Scientist: Here is the starting minibinder: MSVEEEQEELKEELRELIEEVEEDGELDVERADDIHDRLLDILESGNPLSEEVQRLYAKAQTKLGEEAEERGEYDLVDEIRDNSREYMRALAQ

Its target is a PilZ domain-containing protein from Desulfobacterales: MKNNDNKIGREEVYNKILAIILALSEAQMRNLLKSLEKWQQSKFDEKRKYHRKQTFIWTECSANTRFFTDFIQNLSVSGLFIETQLPFFVGEELSMTFSLPGADDPIKITGKIVRIDSNGIGVQFDEHLTDI

How does the design sit?

Colleague: Its third and fourth helices lie against the target's strands and neighbouring loops, around target Trp58, Phe67 and Phe71. All structures and binding effects here are computed predictions, not measurements.

Scientist: The first round is Met88Ala, in helix 4. The methionine touches target Phe68, Asp70, Thr84 and Leu86. Is predicted binding preserved, improved or reduced?

Colleague: Preserved, and the starting design remains the running best. Alanine reaches only target Leu86, so methionine's other contacts apparently add little.

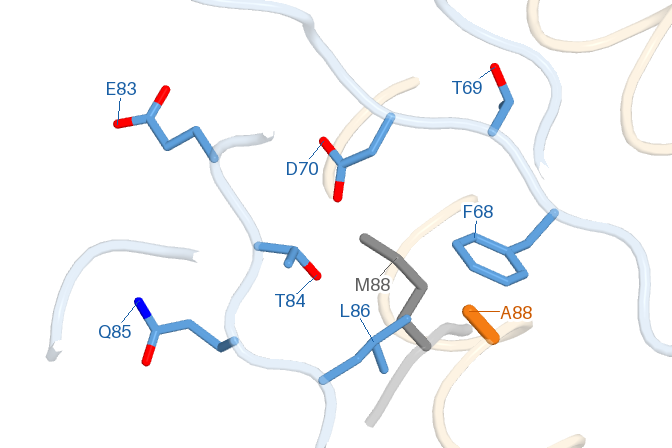
Met88Ala near target Phe68, Asp70 and Leu86, with the old side chain gray, the new one orange and target residues blue. Here and below, any dashes link polar atoms that lie close in one sampled model; the description keeps to bonds found in a majority of the models.

Scientist: Next is Glu51Asn/Ser84Glu. Glu51 rests against target Thr65 and Phe67, while Ser84 grazes target Thr69. Tell me whether the variant gains or loses predicted affinity.

Colleague: It loses predicted affinity and is dropped. No reliable binding arrangement emerges. A charge at binder position 84 may be hard to bury, but either substitution could be responsible.

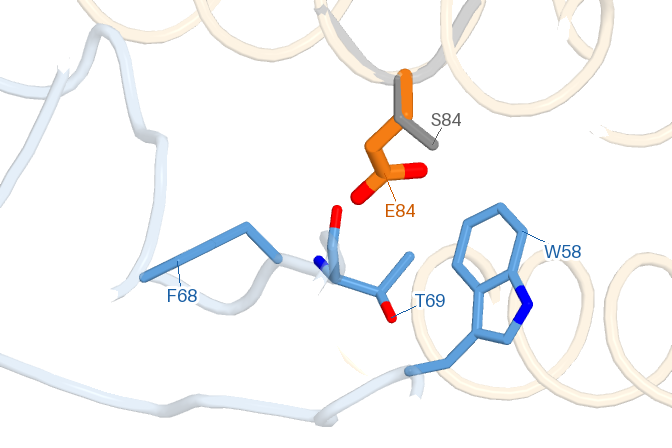
Ser84Glu near target Trp58, Phe68 and Thr69, with the variant overlaid on the earlier pose.

Scientist: Glu66, in helix 3, touches target Trp58. Would swapping the running best for Glu66Asp improve predicted binding?

Colleague: No, it is a setback, so glutamate stays. The variant's placement is uncertain. Aspartate is shorter and less suited to helices, which might matter in this version of the interface.

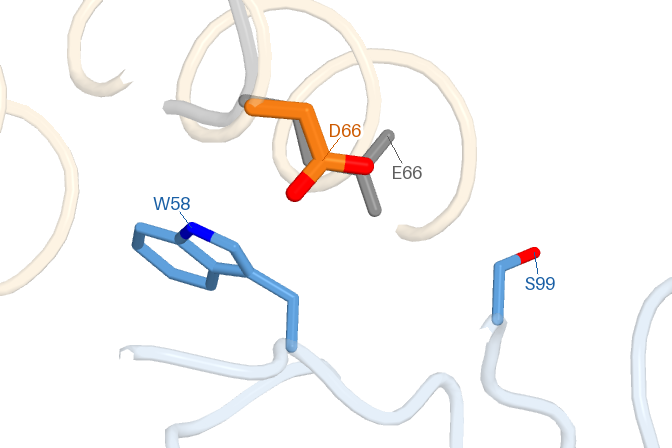
Glu66Asp beside target Trp58 and Ser99.

Scientist: Lys59 meets target Glu60, and Ala92 meets target Pro87. Is it true that Lys59Arg/Ala92Ile would leave predicted binding unaffected?

Colleague: No, predicted binding would rise, making this the running best. Arginine keeps the contact with target Glu60, and isoleucine reaches target Arg66 as well as Pro87. More nonpolar surface at the end of helix 4 may help, though the substitutions cannot be credited separately.

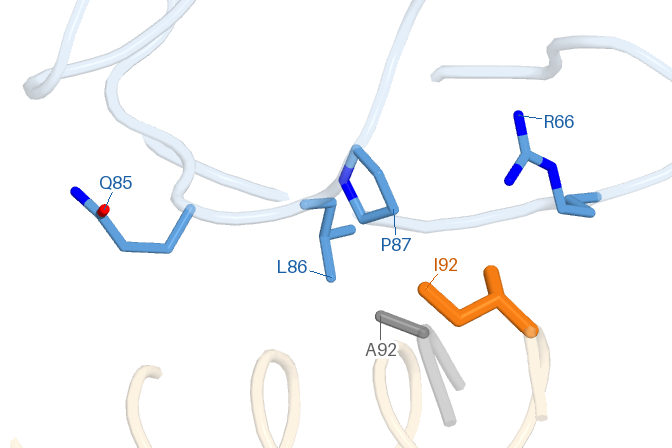
Ala92Ile near target Arg66, Leu86 and Pro87.

Scientist: Thr62, in helix 3, touches target Trp58 and Glu60 and hydrogen-bonds to target Thr69. Is Thr62Phe expected to bind less well than the running best?

Colleague: Yes, weaker binding is predicted, and it is set aside. The ring loses that hydrogen bond but still touches all three residues, adding target Thr59 and Phe98. The wider contact leaves the decline unexplained.

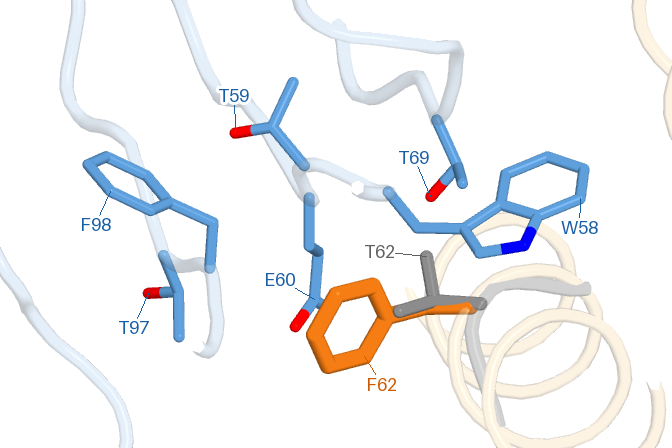
Thr62Phe among target Trp58, Thr69 and Phe98, with the old binder overlaid on the new pose.

Scientist: Now Thr62Phe/Met88Glu. Thr62 sits as before, and Met88 touches target Arg66, Phe68 and Leu86. Is this variant predicted to bind less well?

Colleague: No, it is predicted to bind far better and becomes the running best. The pose shifts, and Phe62 also reaches target Thr97. Glu88 hydrogen-bonds to target Thr84 and the Gln85 backbone, despite the nearby negative charge of target Asp70. Since phenylalanine alone is unfavorable, glutamate may anchor a pose that suits the ring. Met88Glu is not tested by itself.

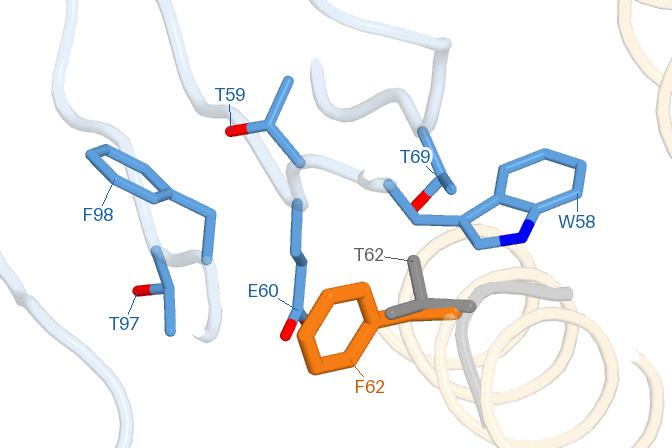
Thr62Phe among target Trp58, Thr97 and Phe98, with the old binder overlaid on the new pose.

Scientist: In helix 3, Gln61 touches target Thr69, while Arg71 has no consistent partner. Is predicted binding preserved, improved or reduced following Gln61Glu/Arg71Leu?

Colleague: Preserved, so neither is adopted. The similarly shaped glutamate keeps the contact and leucine finds none, which probably explains the tie.

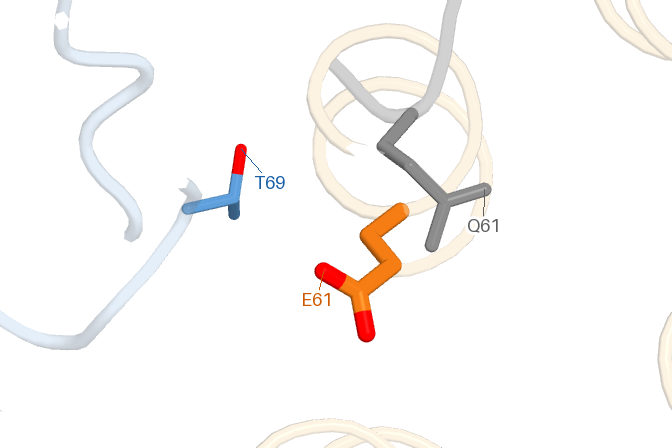
Gln61Glu beside target Thr69.

Scientist: Gly72, in the loop between the helices, and Leu76, in helix 4, make no lasting target contact. Does Gly72Leu/Leu76Pro gain or lose predicted affinity?

Colleague: It loses a great deal and is discarded. No dependable complex emerges. Glycine permits tight turns and proline disrupts helices, so either substitution could distort the binder itself.

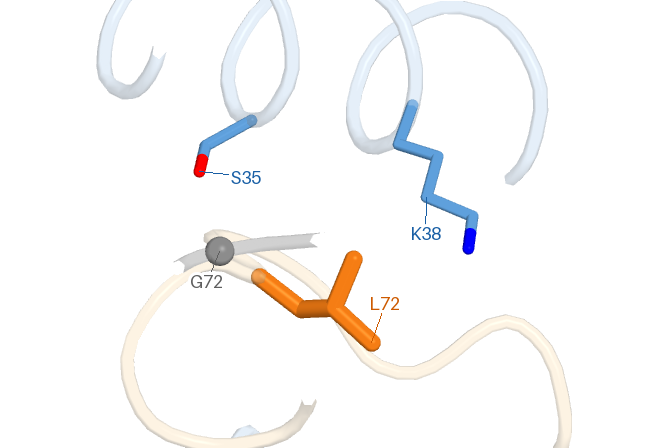
Gly72Leu near target Ser35 and Lys38, with the variant overlaid on the earlier pose.

Scientist: Glu51 touches target Thr65 and Phe67, and Glu69, further along helix 3, touches target Phe56. Would swapping in Glu51Ser/Glu69Gln improve predicted binding?

Colleague: No, it is a lateral change, and the running best stands. Gln69 hydrogen-bonds to target Trp58 and the Phe56 backbone, while Ser51 only skims its former partners. A gain and a loss may cancel.

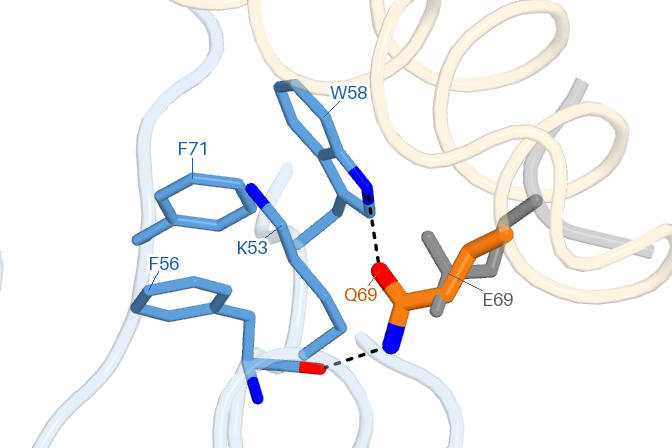
Glu69Gln near target Phe56 and Trp58.

Scientist: Glu66 now hydrogen-bonds to target Ser99. Is it true that Glu66Asp would leave predicted binding unaffected?

Colleague: Yes, essentially unaffected, and glutamate is retained. Aspartate just brushes target Trp58 and Ser99, so that bond seems dispensable. The substitution's earlier cost apparently depends on the surrounding interface.

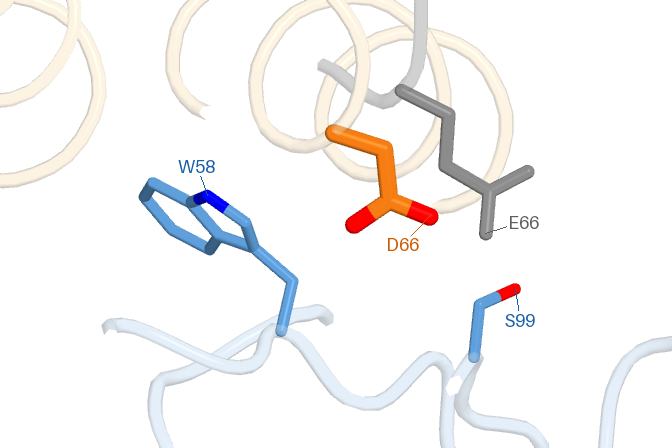
Glu66Asp near target Trp58 and Ser99.

Scientist: Asp75, in helix 4, forms a salt bridge with target Lys38. Is Asp75Glu expected to bind less well?

Colleague: No, comparable binding is predicted, and aspartate stays. Glutamate finds no regular partner, suggesting that the salt bridge contributes little.

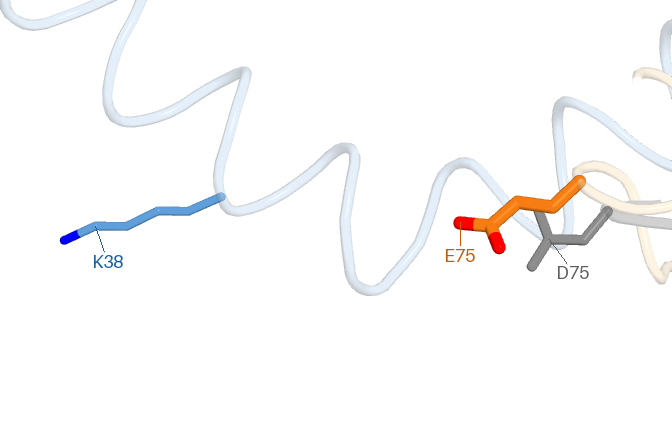
Asp75Glu near target Lys38.

Scientist: Arg81 lies against target Phe71 and forms a salt bridge with target Glu83, while Leu91 touches target Leu86. Is Arg81Pro/Leu91Met predicted to bind less well?

Colleague: Yes, much less well, and it is rejected. Its position on the target is unresolved. Proline removes the charge and probably kinks helix 4, although methionine may contribute too.

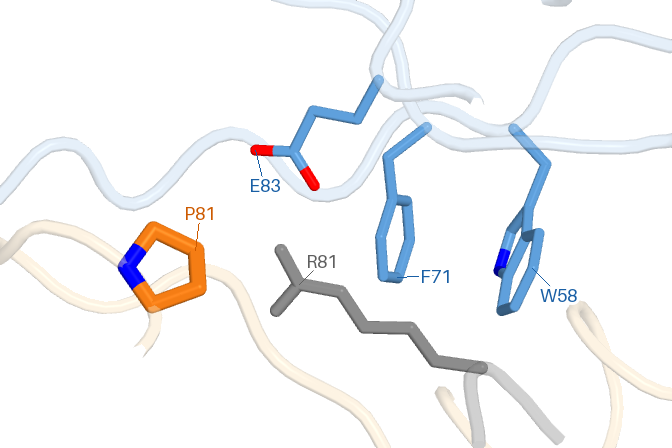
Arg81Pro near target Trp58, Phe71 and Glu83, with the variant overlaid on the earlier pose.

Scientist: Glu69 still touches target Phe56. Is predicted binding preserved, improved or reduced following Glu69Gln alone?

Colleague: Improved, and this becomes the running best. Glutamine hydrogen-bonds to target Trp58 and the backbone of target Lys53, Gln54 and Phe56. Unlike glutamate, its amide can donate hydrogen bonds to backbone carbonyls, which likely suits this loop. Glu51Ser apparently masks that benefit in the earlier pair.

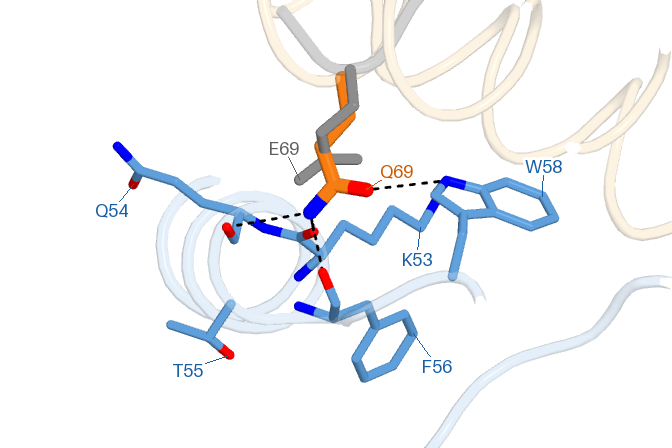
Glu69Gln beside target Lys53, Gln54, Phe56 and Trp58.

Scientist: Ala58, in helix 3, nestles against target Phe67 and Phe68, its backbone hydrogen-bonded to target Thr69. Arg89, in helix 4, hydrogen-bonds to target Gln85. Does Ala58Leu/Arg89Ser gain or lose predicted affinity?

Colleague: It loses heavily and is not kept. Serine still bonds to target Gln85. Leucine touches the same three residues, but the backbone bond disappears, and binder Phe62 loses target Thr97 and Phe98. The extra bulk may push helix 3 away, though serine could share the blame.

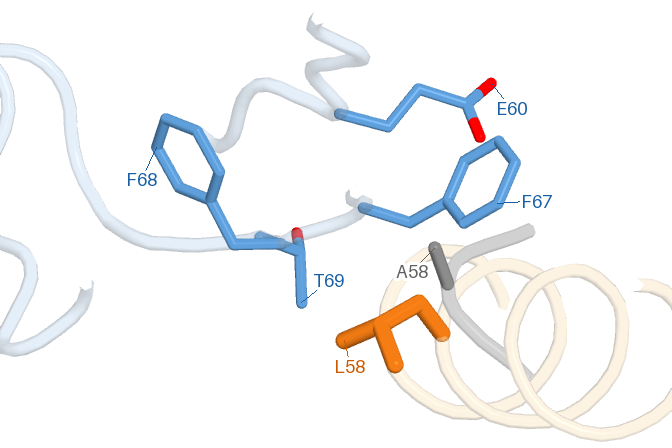
Ala58Leu against target Phe67, Phe68 and Thr69.

Scientist: Ser84 makes only glancing contact with target Thr69. Would swapping the running best for Ser84Ile improve predicted binding?

Colleague: Yes, an improvement, and it is carried forward. Isoleucine fits against target Thr69 and Phe71, probably filling space that serine leaves open. A nonpolar preference here also fits the earlier loss with the pair containing Ser84Glu.

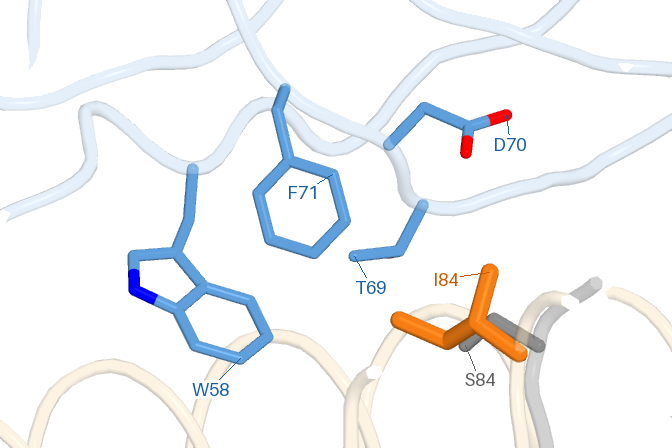
Ser84Ile near target Thr69 and Phe71.

Scientist: Arg59 forms a salt bridge with target Glu60, and Glu88 hydrogen-bonds to target Gln85 and touches target Leu86. Is it true that Arg59Lys/Glu88Met would leave predicted binding unaffected?

Colleague: No, predicted binding would drop sharply, so both reversions are discarded. The binder takes a different pose, with lysine lacking a stable partner and methionine against target Trp58, Thr69, Asp70 and Phe71. The two polar anchors may hold the helices in place, but their shares are unknown.

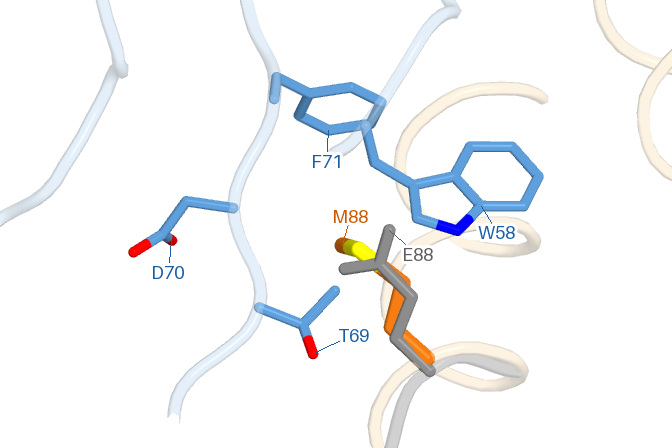
Glu88Met among target Trp58, Thr69, Asp70 and Phe71, with the old binder overlaid on the new pose.

Scientist: Which design is best overall?

Colleague: The one carrying Lys59Arg/Thr62Phe/Glu69Gln/Ser84Ile/Met88Glu/Ala92Ile. It is predicted to bind far better than the start, with a confidently modelled interface. Its sequence is: MSVEEEQEELKEELRELIEEVEEDGELDVERADDIHDRLLDILESGNPLSEEVQRLYARAQFKLGEEAQERGEYDLVDEIRDNIREYERALIQ

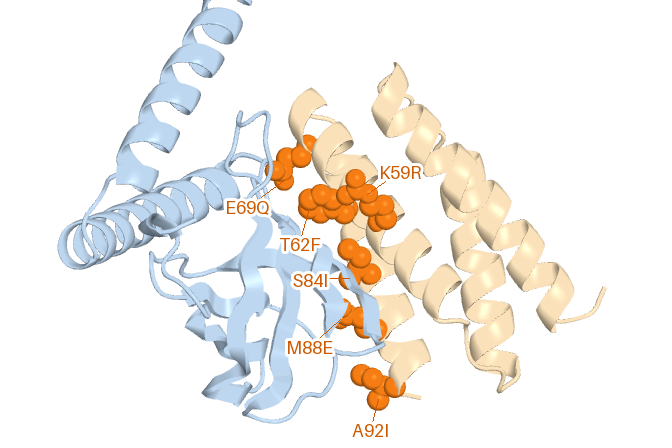
The final complex, with the target pale blue, the binder pale orange and side chains that differ from the start as orange spheres.

Scientist: So what does this target want from a binder?

Colleague: The clearest single preferences in the predictions are an amide at binder position 69, facing the target's loop backbone and Trp58, and a branched nonpolar side chain at 84, against target Thr69 and Phe71. They favor an aromatic ring at binder position 62 when glutamate at 88 bonds to the loop around target Gln85.

From paired substitutions, they more tentatively favor binder Arg59 facing target Glu60, Ile92 beside target Pro87, a small residue at 58, and Arg81 bridging to target Glu83. They argue against prolines within helix 4, and perhaps against a charge at binder position 84 or replacing the loop's Gly72.